Mutating a nanobody against a DUF3006 protein

The target was a DUF3006 domain-containing protein from Lachnospiraceae, and the sequence used may represent one domain of it.

Target sequence: MNIAEGTMAVIDRIEDGIVTVELEDETIVHWKKEEMPEGIKEGYVLCYQKGQWVIDMAAYEKRKREIEEMLFDFFD

Starting nanobody: QVQLQESGGGSVQAGGSLRLSCVASGSILSIVLMDWYRQAPGKQRELVAGIFSSGIEVYGDFVKGRFTISRDNAKNTVYLQMDSLKPEDTAVYYCAAIKLLPSGERLNYWGHGTQVTVSS

A model of the two together, with the target as the first chain:
Amino acid sequence: MNIAEGTMAVIDRIEDGIVTVELEDETIVHWKKEEMPEGIKEGYVLCYQKGQWVIDMAAYEKRKREIEEMLFDFFD
Amino acid sequence: QVQLQESGGGSVQAGGSLRLSCVASGSILSIVLMDWYRQAPGKQRELVAGIFSSGIEVYGDFVKGRFTISRDNAKNTVYLQMDSLKPEDTAVYYCAAIKLLPSGERLNYWGHGTQVTVSS
Repeated sequence: MNIAEGTMAVIDRIEDGIVTVELEDETIVHWKKEEMPEGIKEGYVLCYQKGQWVIDMAAYEKRKREIEEMLFDFFD
Repeated sequence: QVQLQESGGGSVQAGGSLRLSCVASGSILSIVLMDWYRQAPGKQRELVAGIFSSGIEVYGDFVKGRFTISRDNAKNTVYLQMDSLKPEDTAVYYCAAIKLLPSGERLNYWGHGTQVTVSS
């Protein structure tokens, strides 16, 4: 799989040394945990930079806030 | 891409019950919220219930405890249990899914709808 610079992904599952992610283009990909940055957890957001996945904590926090906003929209 | 398939609609007498199902398939990992909406002829589509991936449930005011949303994650299926049905509940019921992409972009997916008809 050829991953473009700046491609973003969300971690769905880390299981048996395999990390399952969904990319921005809705592609589902499996990676070896060894090829991932240290400290990854399910639900984290990744960005592909210079041939490596990097944790994007700002995007993760923004994602959490967006989900909270959806909940508020129901209670408006 | 996400595909939603509703089922369980039909005709019942007032006071009866129906259970709607919505099966999600495709690229479903980033779905954060699944909803049921309904639309009666000549009326605007309105929220019935929603369930977040966290398990939080929300309901429209008109539901008043008569409907229950639930989720079976193993089957990627959301259910709407509809009890104490009234003629006013007659509508096409639509399943919707909200996907939140890693960048923060929202994508909305809709099912084709299932008819619910409640006779007096």

The site combined a helical face, bearing target Arg63, Glu66, Ile67, Met70, Leu71 and Phe74, with strands and loops bearing Val10, Asp12, Glu22, Glu24 and Glu26. Numbering is sequential along each chain and follows no antibody scheme. All structures and effects on binding were computed from a model of the interface rather than measured. Each design was made from, and compared with, the best nanobody so far, called the parent sequence.

The first design changed Leu33 to Lys in CDR1 and Leu101 to Asn in CDR3. The leucines had rested against target Phe74 and Glu24, respectively. With these mutations, predicted binding stayed about the same. Lys33 still lay against Phe74, probably through its hydrocarbon stem, while Asn101 exchanged the Glu24 contact for a backbone hydrogen bond to target Arg63. Neither mutation was kept.

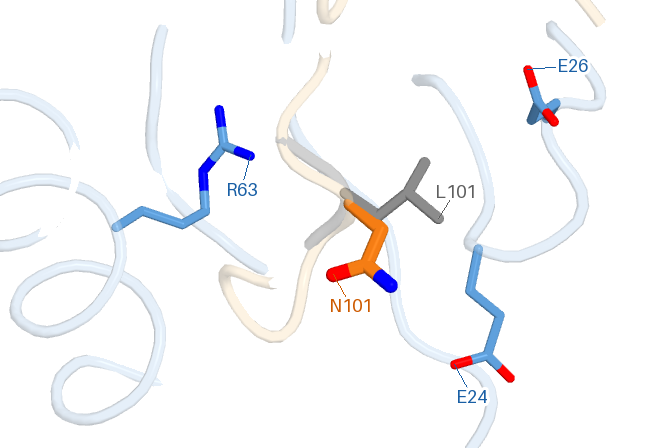
Leu101 to Asn, with the old side chain in gray, the new in orange, and target Glu24, Glu26 and Arg63 in blue. In every panel, a dashed line is a polar contact in that particular model; some don't hold up in repeat predictions, and the text doesn't count them.

The next design combined Phe52 to Leu in CDR2 with Ser103 to Ile in CDR3. Phe52 had spanned target Ile67, Met70, Leu71 and Phe74, and Ser103 had hydrogen-bonded to target Glu24. The predicted effect on binding was a reduction. Leu52 reached only Leu71, and Ile103 touched target Met8 and Glu24 without the hydrogen bonds. Either loss could have been responsible.

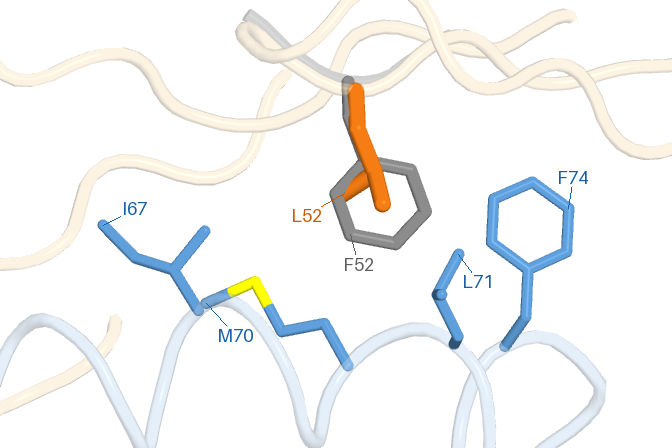
Phe52 to Leu, with target Ile67, Met70, Leu71 and Phe74.

Leu33 to Thr was paired with Asn108 to Ser in CDR3. Leu33 had touched target Phe74, whereas Asn108 had no steady partner. This design came out far behind the parent sequence in the prediction. It could not be placed reliably on the target, so no contacts were available to explain the result.

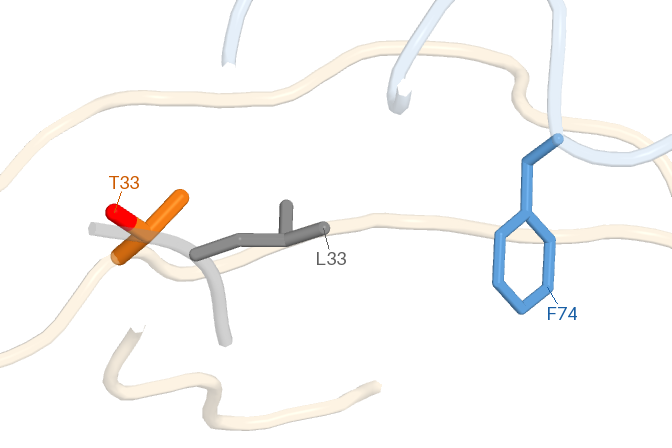
Leu33 to Thr, with target Phe74.

Leu33 to Thr was then combined with Ser30 to Arg, replacing a CDR1 serine that hydrogen-bonded to target Glu22. The pair left the nanobody a much weaker predicted binder, again with no dependable placement. Suspicion fell on the shared threonine, which may be too short to cover target Phe74 as leucine and lysine did, although it was never tested alone.

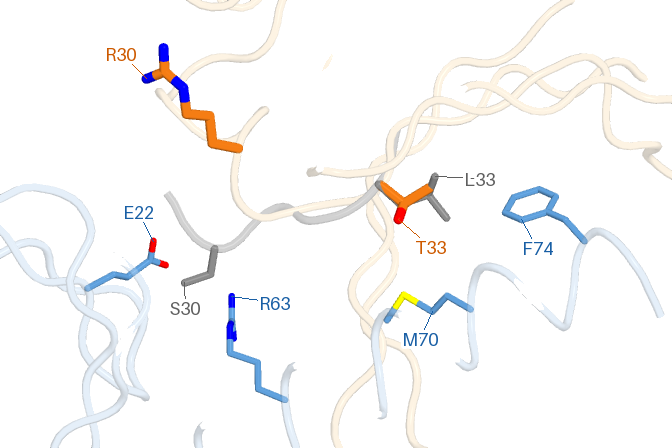
Ser30 to Arg and Leu33 to Thr, overlaid on the parent pose with target Glu22, Arg63, Met70 and Phe74.

Gly26 to Ile in CDR1 came with Arg106 to Gly in CDR3. Gly26 had grazed target Ile28, while Arg106 had formed a salt bridge with target Glu66 and leaned on Met70. Predicted binding held roughly steady, and the parent sequence was retained. Neither new residue made a lasting contact, suggesting that the arginine's interactions were dispensable in this background.

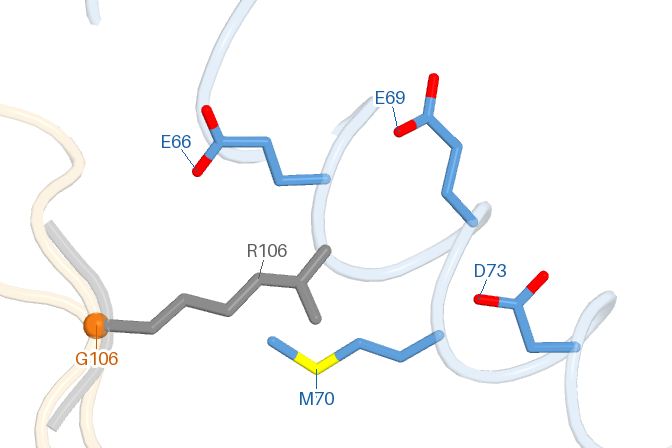
Arg106 to Gly, with target Glu66, Glu69, Met70 and Asp73.

Ser27 to Arg in CDR1 and Tyr109 to Asp in CDR3 replaced two hydrogen-bond partners of target Glu26. The computed effect was a loss of binding strength. Arg27 only lay against Glu26, and Asp109 had no steady contact. The two missing hydrogen bonds were a plausible cause.

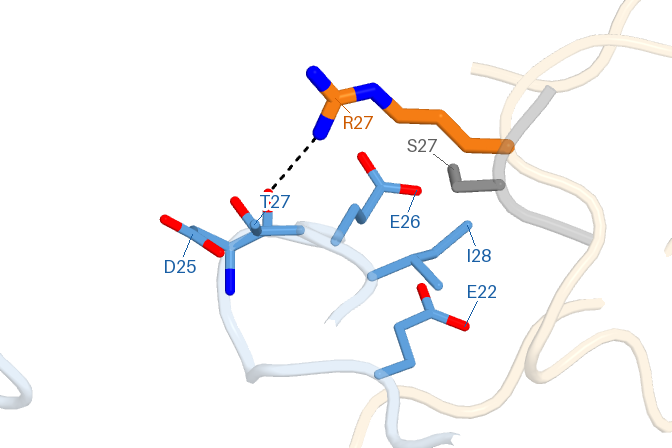
Ser27 to Arg, with target Glu22, Asp25, Glu26, Thr27 and Ile28.

Val58 to Met in CDR2 accompanied Arg106 to Ile. The valine had touched target Phe74 and Phe75, and the arginine target Glu66 and Met70. The modelled design fell behind the parent sequence. Both positions kept their nonpolar contacts, but the Glu66 salt bridge disappeared. Since the glycine design had tolerated that loss, the contacts did not readily explain the decline.

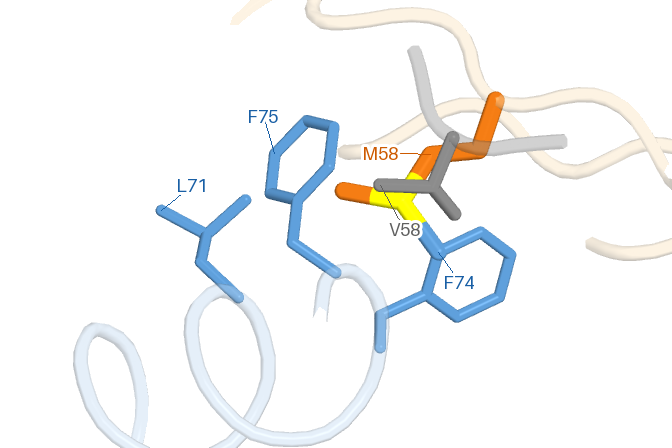
Val58 to Met, with target Leu71, Phe74 and Phe75.

Leu33 to Met, beside target Phe74, was joined by Leu100 to Met in CDR3, where leucine nestled among target Arg63, Glu66, Ile67 and Met70. The swaps gave an about equally good predicted binder and were not kept. Met33 retained Phe74, and Met100 retained the backbone hydrogen bond to Arg63 and every neighbor except Met70. Flexible, nonpolar methionine seemed an adequate substitute.

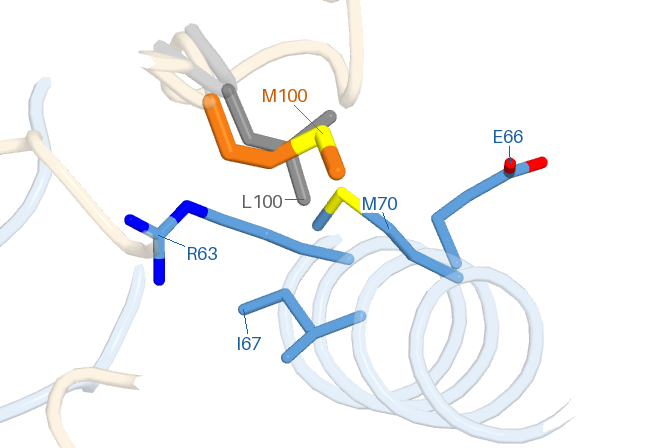
Leu100 to Met, with target Arg63, Glu66, Ile67 and Met70.

Leu29 to Phe in CDR1 was combined with Glu105 to Lys in CDR3. Leu29 had contacted target Asp12, Glu22 and Ile28, while Glu105 sat near the like charge of target Glu24. Predicted binding went up, and this design became the parent sequence. Phe29 kept Asp12 and Ile28 but lost Glu22, and Lys105 only brushed Glu24. Relief of charge repulsion was a likely contributor, although the two mutations were not separated.

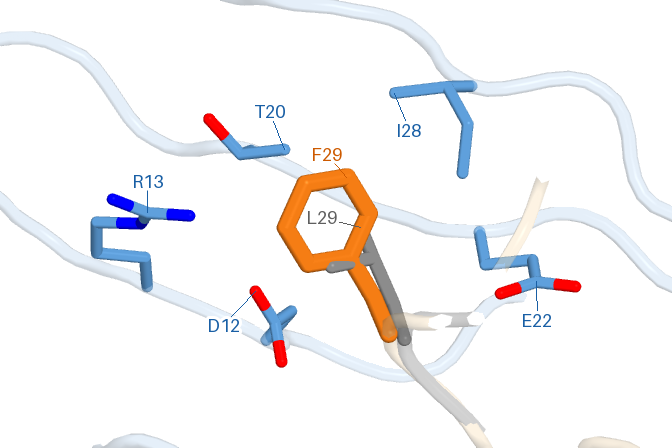
Leu29 to Phe, with target Asp12, Arg13, Thr20, Glu22 and Ile28.

Phe29 to Lys and Ser30 to Glu altered neighboring residues, the first lying against target Asp12 and Ile28 and the second hydrogen-bonded to target Glu22. The predicted effect was an improvement, and both mutations were carried forward. Lys29 formed a salt bridge with target Glu42. Glu30 formed another with target Arg63 and touched Val10 and Asp12. Together, the new charge pairs apparently outweighed the lost hydrogen bonds and the closeness of Glu30 to acidic Asp12.

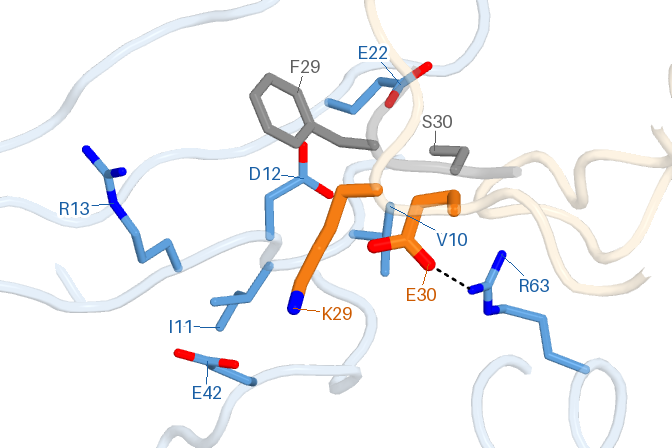
Phe29 to Lys and Ser30 to Glu, with target Val10, Asp12, Glu22, Glu42 and Arg63.

Glu30 to Tyr and Arg106 to Met replaced two salt-bridging residues, the glutamate paired with target Arg63 and the arginine now with target Glu66 and Glu69. The design was predicted to trail the parent sequence by a wide margin. Tyr30 touched target Val10 and hydrogen-bonded to the backbone of Ile11, while Met106 lay against target Glu66 and Met70. These neutral contacts probably could not replace the charge pairing.

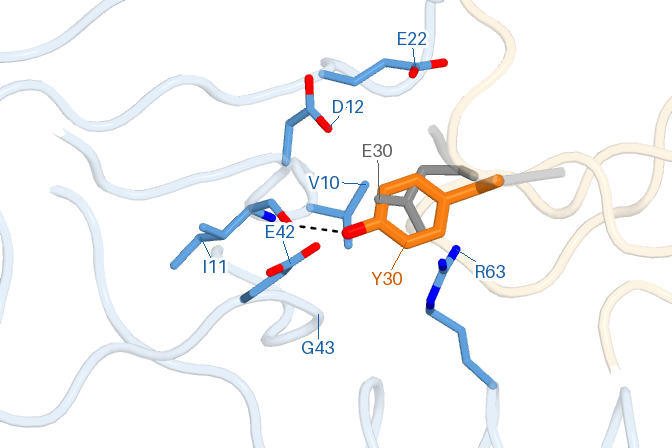
Glu30 to Tyr, with target Val10, Ile11, Asp12 and Arg63.

Phe52 to Leu returned alongside Arg106 to Asp. The ring had covered target Met70, Leu71 and Phe74, and the arginine had paired with the same two helical glutamates. These substitutions left a much weaker binder in the model. Leu52 again reached only Leu71, and Asp106 made no steady contact. Reduced hydrophobic coverage and an acid introduced near acids may both have contributed.

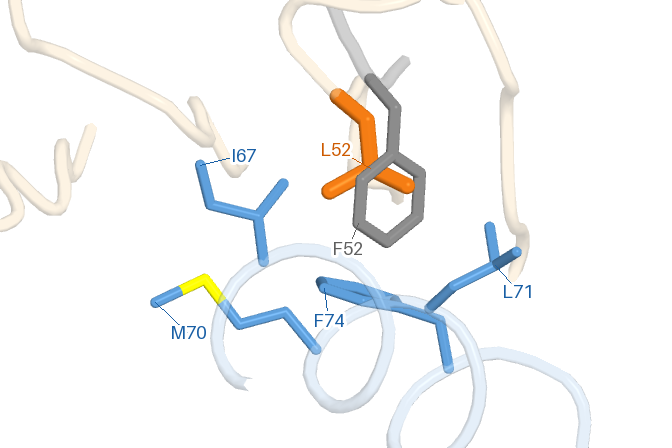
Phe52 to Leu, with target Ile67, Met70, Leu71 and Phe74.

Ser27 to Met was paired with Gly104 to Arg in CDR3. The serine now only skimmed target Glu22, Glu26 and Ile28, and the glycine target Arg63 and Glu66. Predicted binding dropped sharply. Met27 settled against target Asp12, Glu22 and Ile28. Arg104 paired with target Glu66 but pressed against the positive Lys62 and Arg63, and binder Glu30 lost its salt bridge. The added contacts seemingly disrupted more valuable ones.

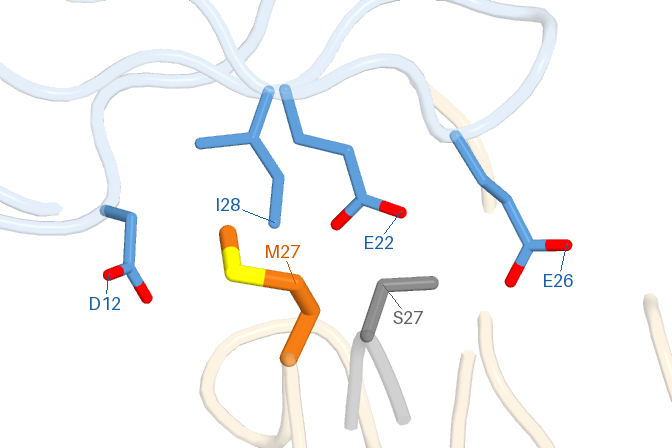
Ser27 to Met, with target Asp12, Glu22, Glu26 and Ile28.

Gly104 to Ala changed the same lightly engaged glycine, together with Asn108 to Asp at a position without a steady partner. The computed effect was a gain in binding, and this design became the parent sequence. Ala104 fitted against target Lys62 and Arg63, Asp108 remained unengaged, and binder Arg106 lost its contacts with target Glu66 and Met70. A methyl group may have added packing without arginine's bulk and charge, although an indirect contribution from Asp108 could not be excluded.

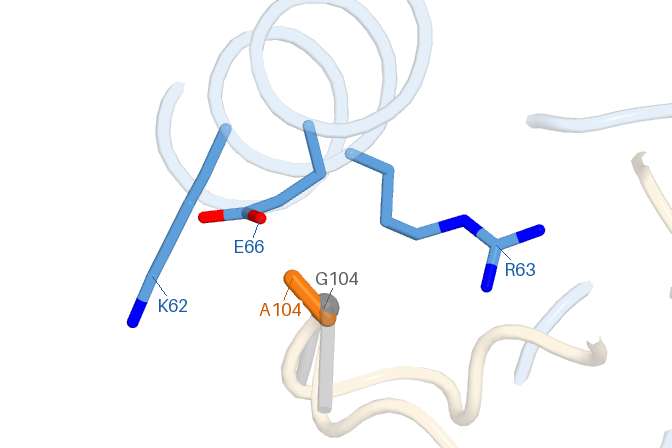
Gly104 to Ala, with target Lys62, Arg63 and Glu66.

Glu30 to Tyr and Phe52 to Gly replaced the partner of target Arg63 and the ring covering target Met70, Leu71 and Phe74. The prediction put this design far behind the parent sequence. Tyr30 hydrogen-bonded to the backbone of target Ile11 and Gly43 but could form no salt bridge. Gly52 scarcely reached Leu71, which binder Ile56 also released. Both parts of the interface had probably suffered.

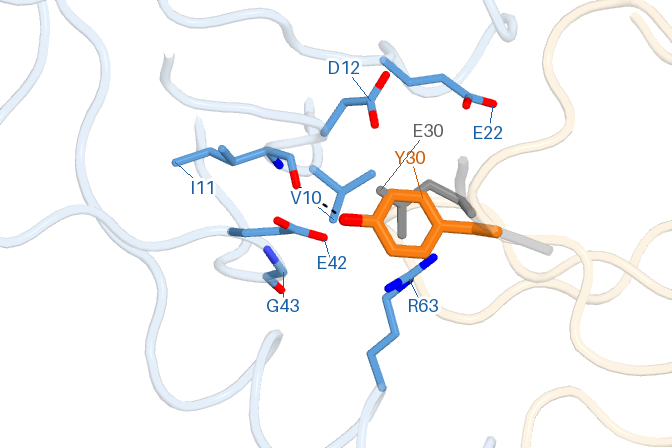
Glu30 to Tyr, with target Val10, Ile11, Asp12, Gly43 and Arg63.

At the same positions, facing the same target residues, Glu30 to Tyr was combined with Phe52 to Trp. The exchange produced a far weaker predicted binder with no trustworthy pose. Because every design containing Tyr30 had fared badly, the larger ring could not be judged separately.

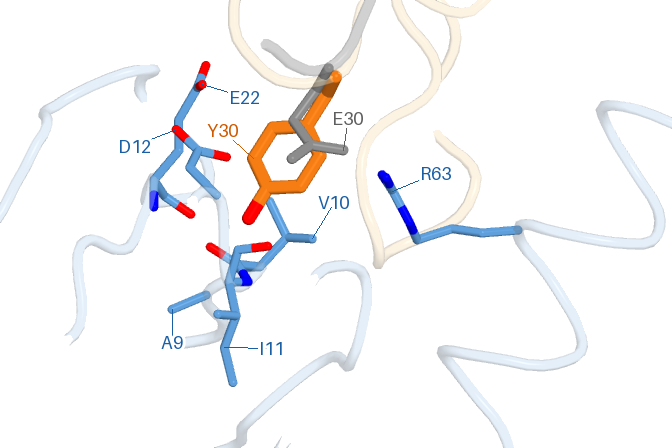
Glu30 to Tyr, overlaid on the parent pose with target Val10, Ile11, Asp12 and Arg63.

Lys29 to Asn came with Pro102 to Leu in CDR3. The lysine had paired with target Glu42, and the proline had sat among target Met8, Ala9, Val10, Leu23 and Glu24. Modelled binding fell steeply. Asn29 hydrogen-bonded to target Asp12 but lacked the salt bridge, while Leu102 exchanged target Leu23 for Val45. The lost charge, the loss of proline's restraint on the loop, or both could have accounted for this.

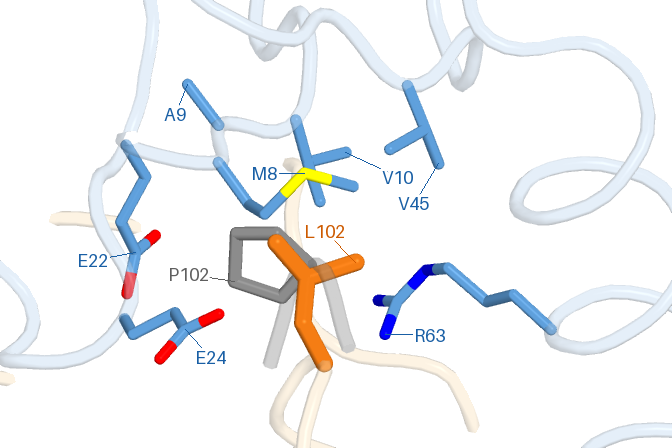
Pro102 to Leu, with target Met8, Ala9, Val10, Glu24 and Val45.

Phe52 to Tyr, on the target's hydrophobic helical face, accompanied Leu107 to Ile in CDR3, where leucine touched target Glu26. The predicted effect was a large reduction in binding. No reliable pose emerged, so the cause remained uncertain, although burying a hydroxyl among nonpolar side chains is generally costly.

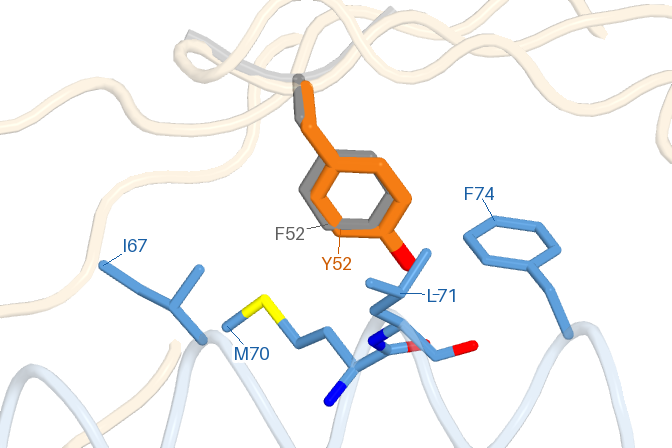
Phe52 to Tyr, overlaid on the parent pose with target Ile67, Met70, Leu71 and Phe74.

Leu100 to Ile and Leu107 to Val changed one leucine lying among target Arg63, Glu66, Ile67 and Met70 and another beside target Glu26. The design came out about level with the parent sequence in the prediction and was not kept. Ile100 preserved the backbone hydrogen bond and all its neighbors except Glu66. Val107 lost Glu26, suggesting that this contact mattered little.

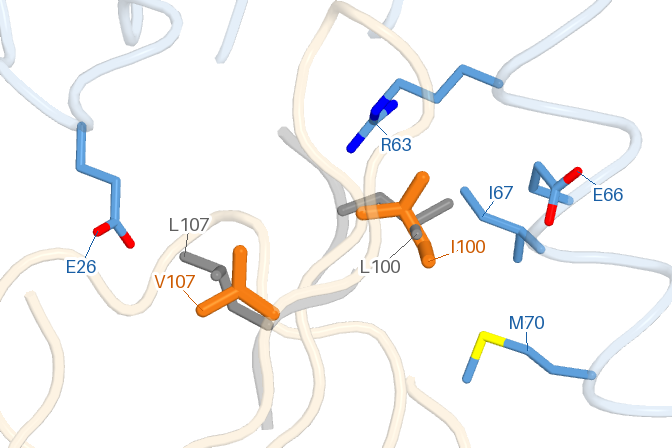
Leu100 to Ile and Leu107 to Val, with target Glu26, Arg63, Glu66, Ile67 and Met70.

The best design overall differed from the start by Leu29 to Lys, Ser30 to Glu, Gly104 to Ala, Glu105 to Lys and Asn108 to Asp. Its interface was modelled with confidence, and its predicted binding was far better than that of the starting nanobody.

Final sequence: QVQLQESGGGSVQAGGSLRLSCVASGSIKEIVLMDWYRQAPGKQRELVAGIFSSGIEVYGDFVKGRFTISRDNAKNTVYLQMDSLKPEDTAVYYCAAIKLLPSAKRLDYWGHGTQVTVSS

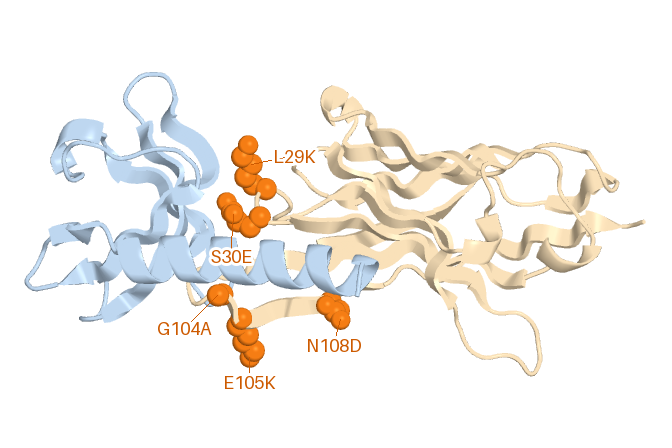
The final complex, with the target in pale blue, the binder in pale orange, and side chains that differ from the start as orange spheres.

On the target's helical face, the predictions favored broad nonpolar coverage by binder Phe52 and Leu100, supported by Val32, Leu33, Leu47, Ile56, Val58 and Ile98. Position 100 tolerated methionine or isoleucine, and position 33 tolerated long side chains. Elsewhere they favored matched charges, with binder Lys29 facing target Glu42, binder Glu30 facing target Arg63, binder Lys99 facing target Glu22 and Glu26, and lysine rather than glutamate at 105, near target Glu24. The favored CDR3 also kept Pro102 against the strands, hydrogen bonds from Ser103 and Tyr109, and a small alanine at 104.

Because mutations came in pairs, individual assignments remained inferences. With that caution, the predictions argued against replacing binder Phe52 or Pro102, placing threonine at 33 or arginine at 104, and trading the CDR1 salt bridges for neutral contacts.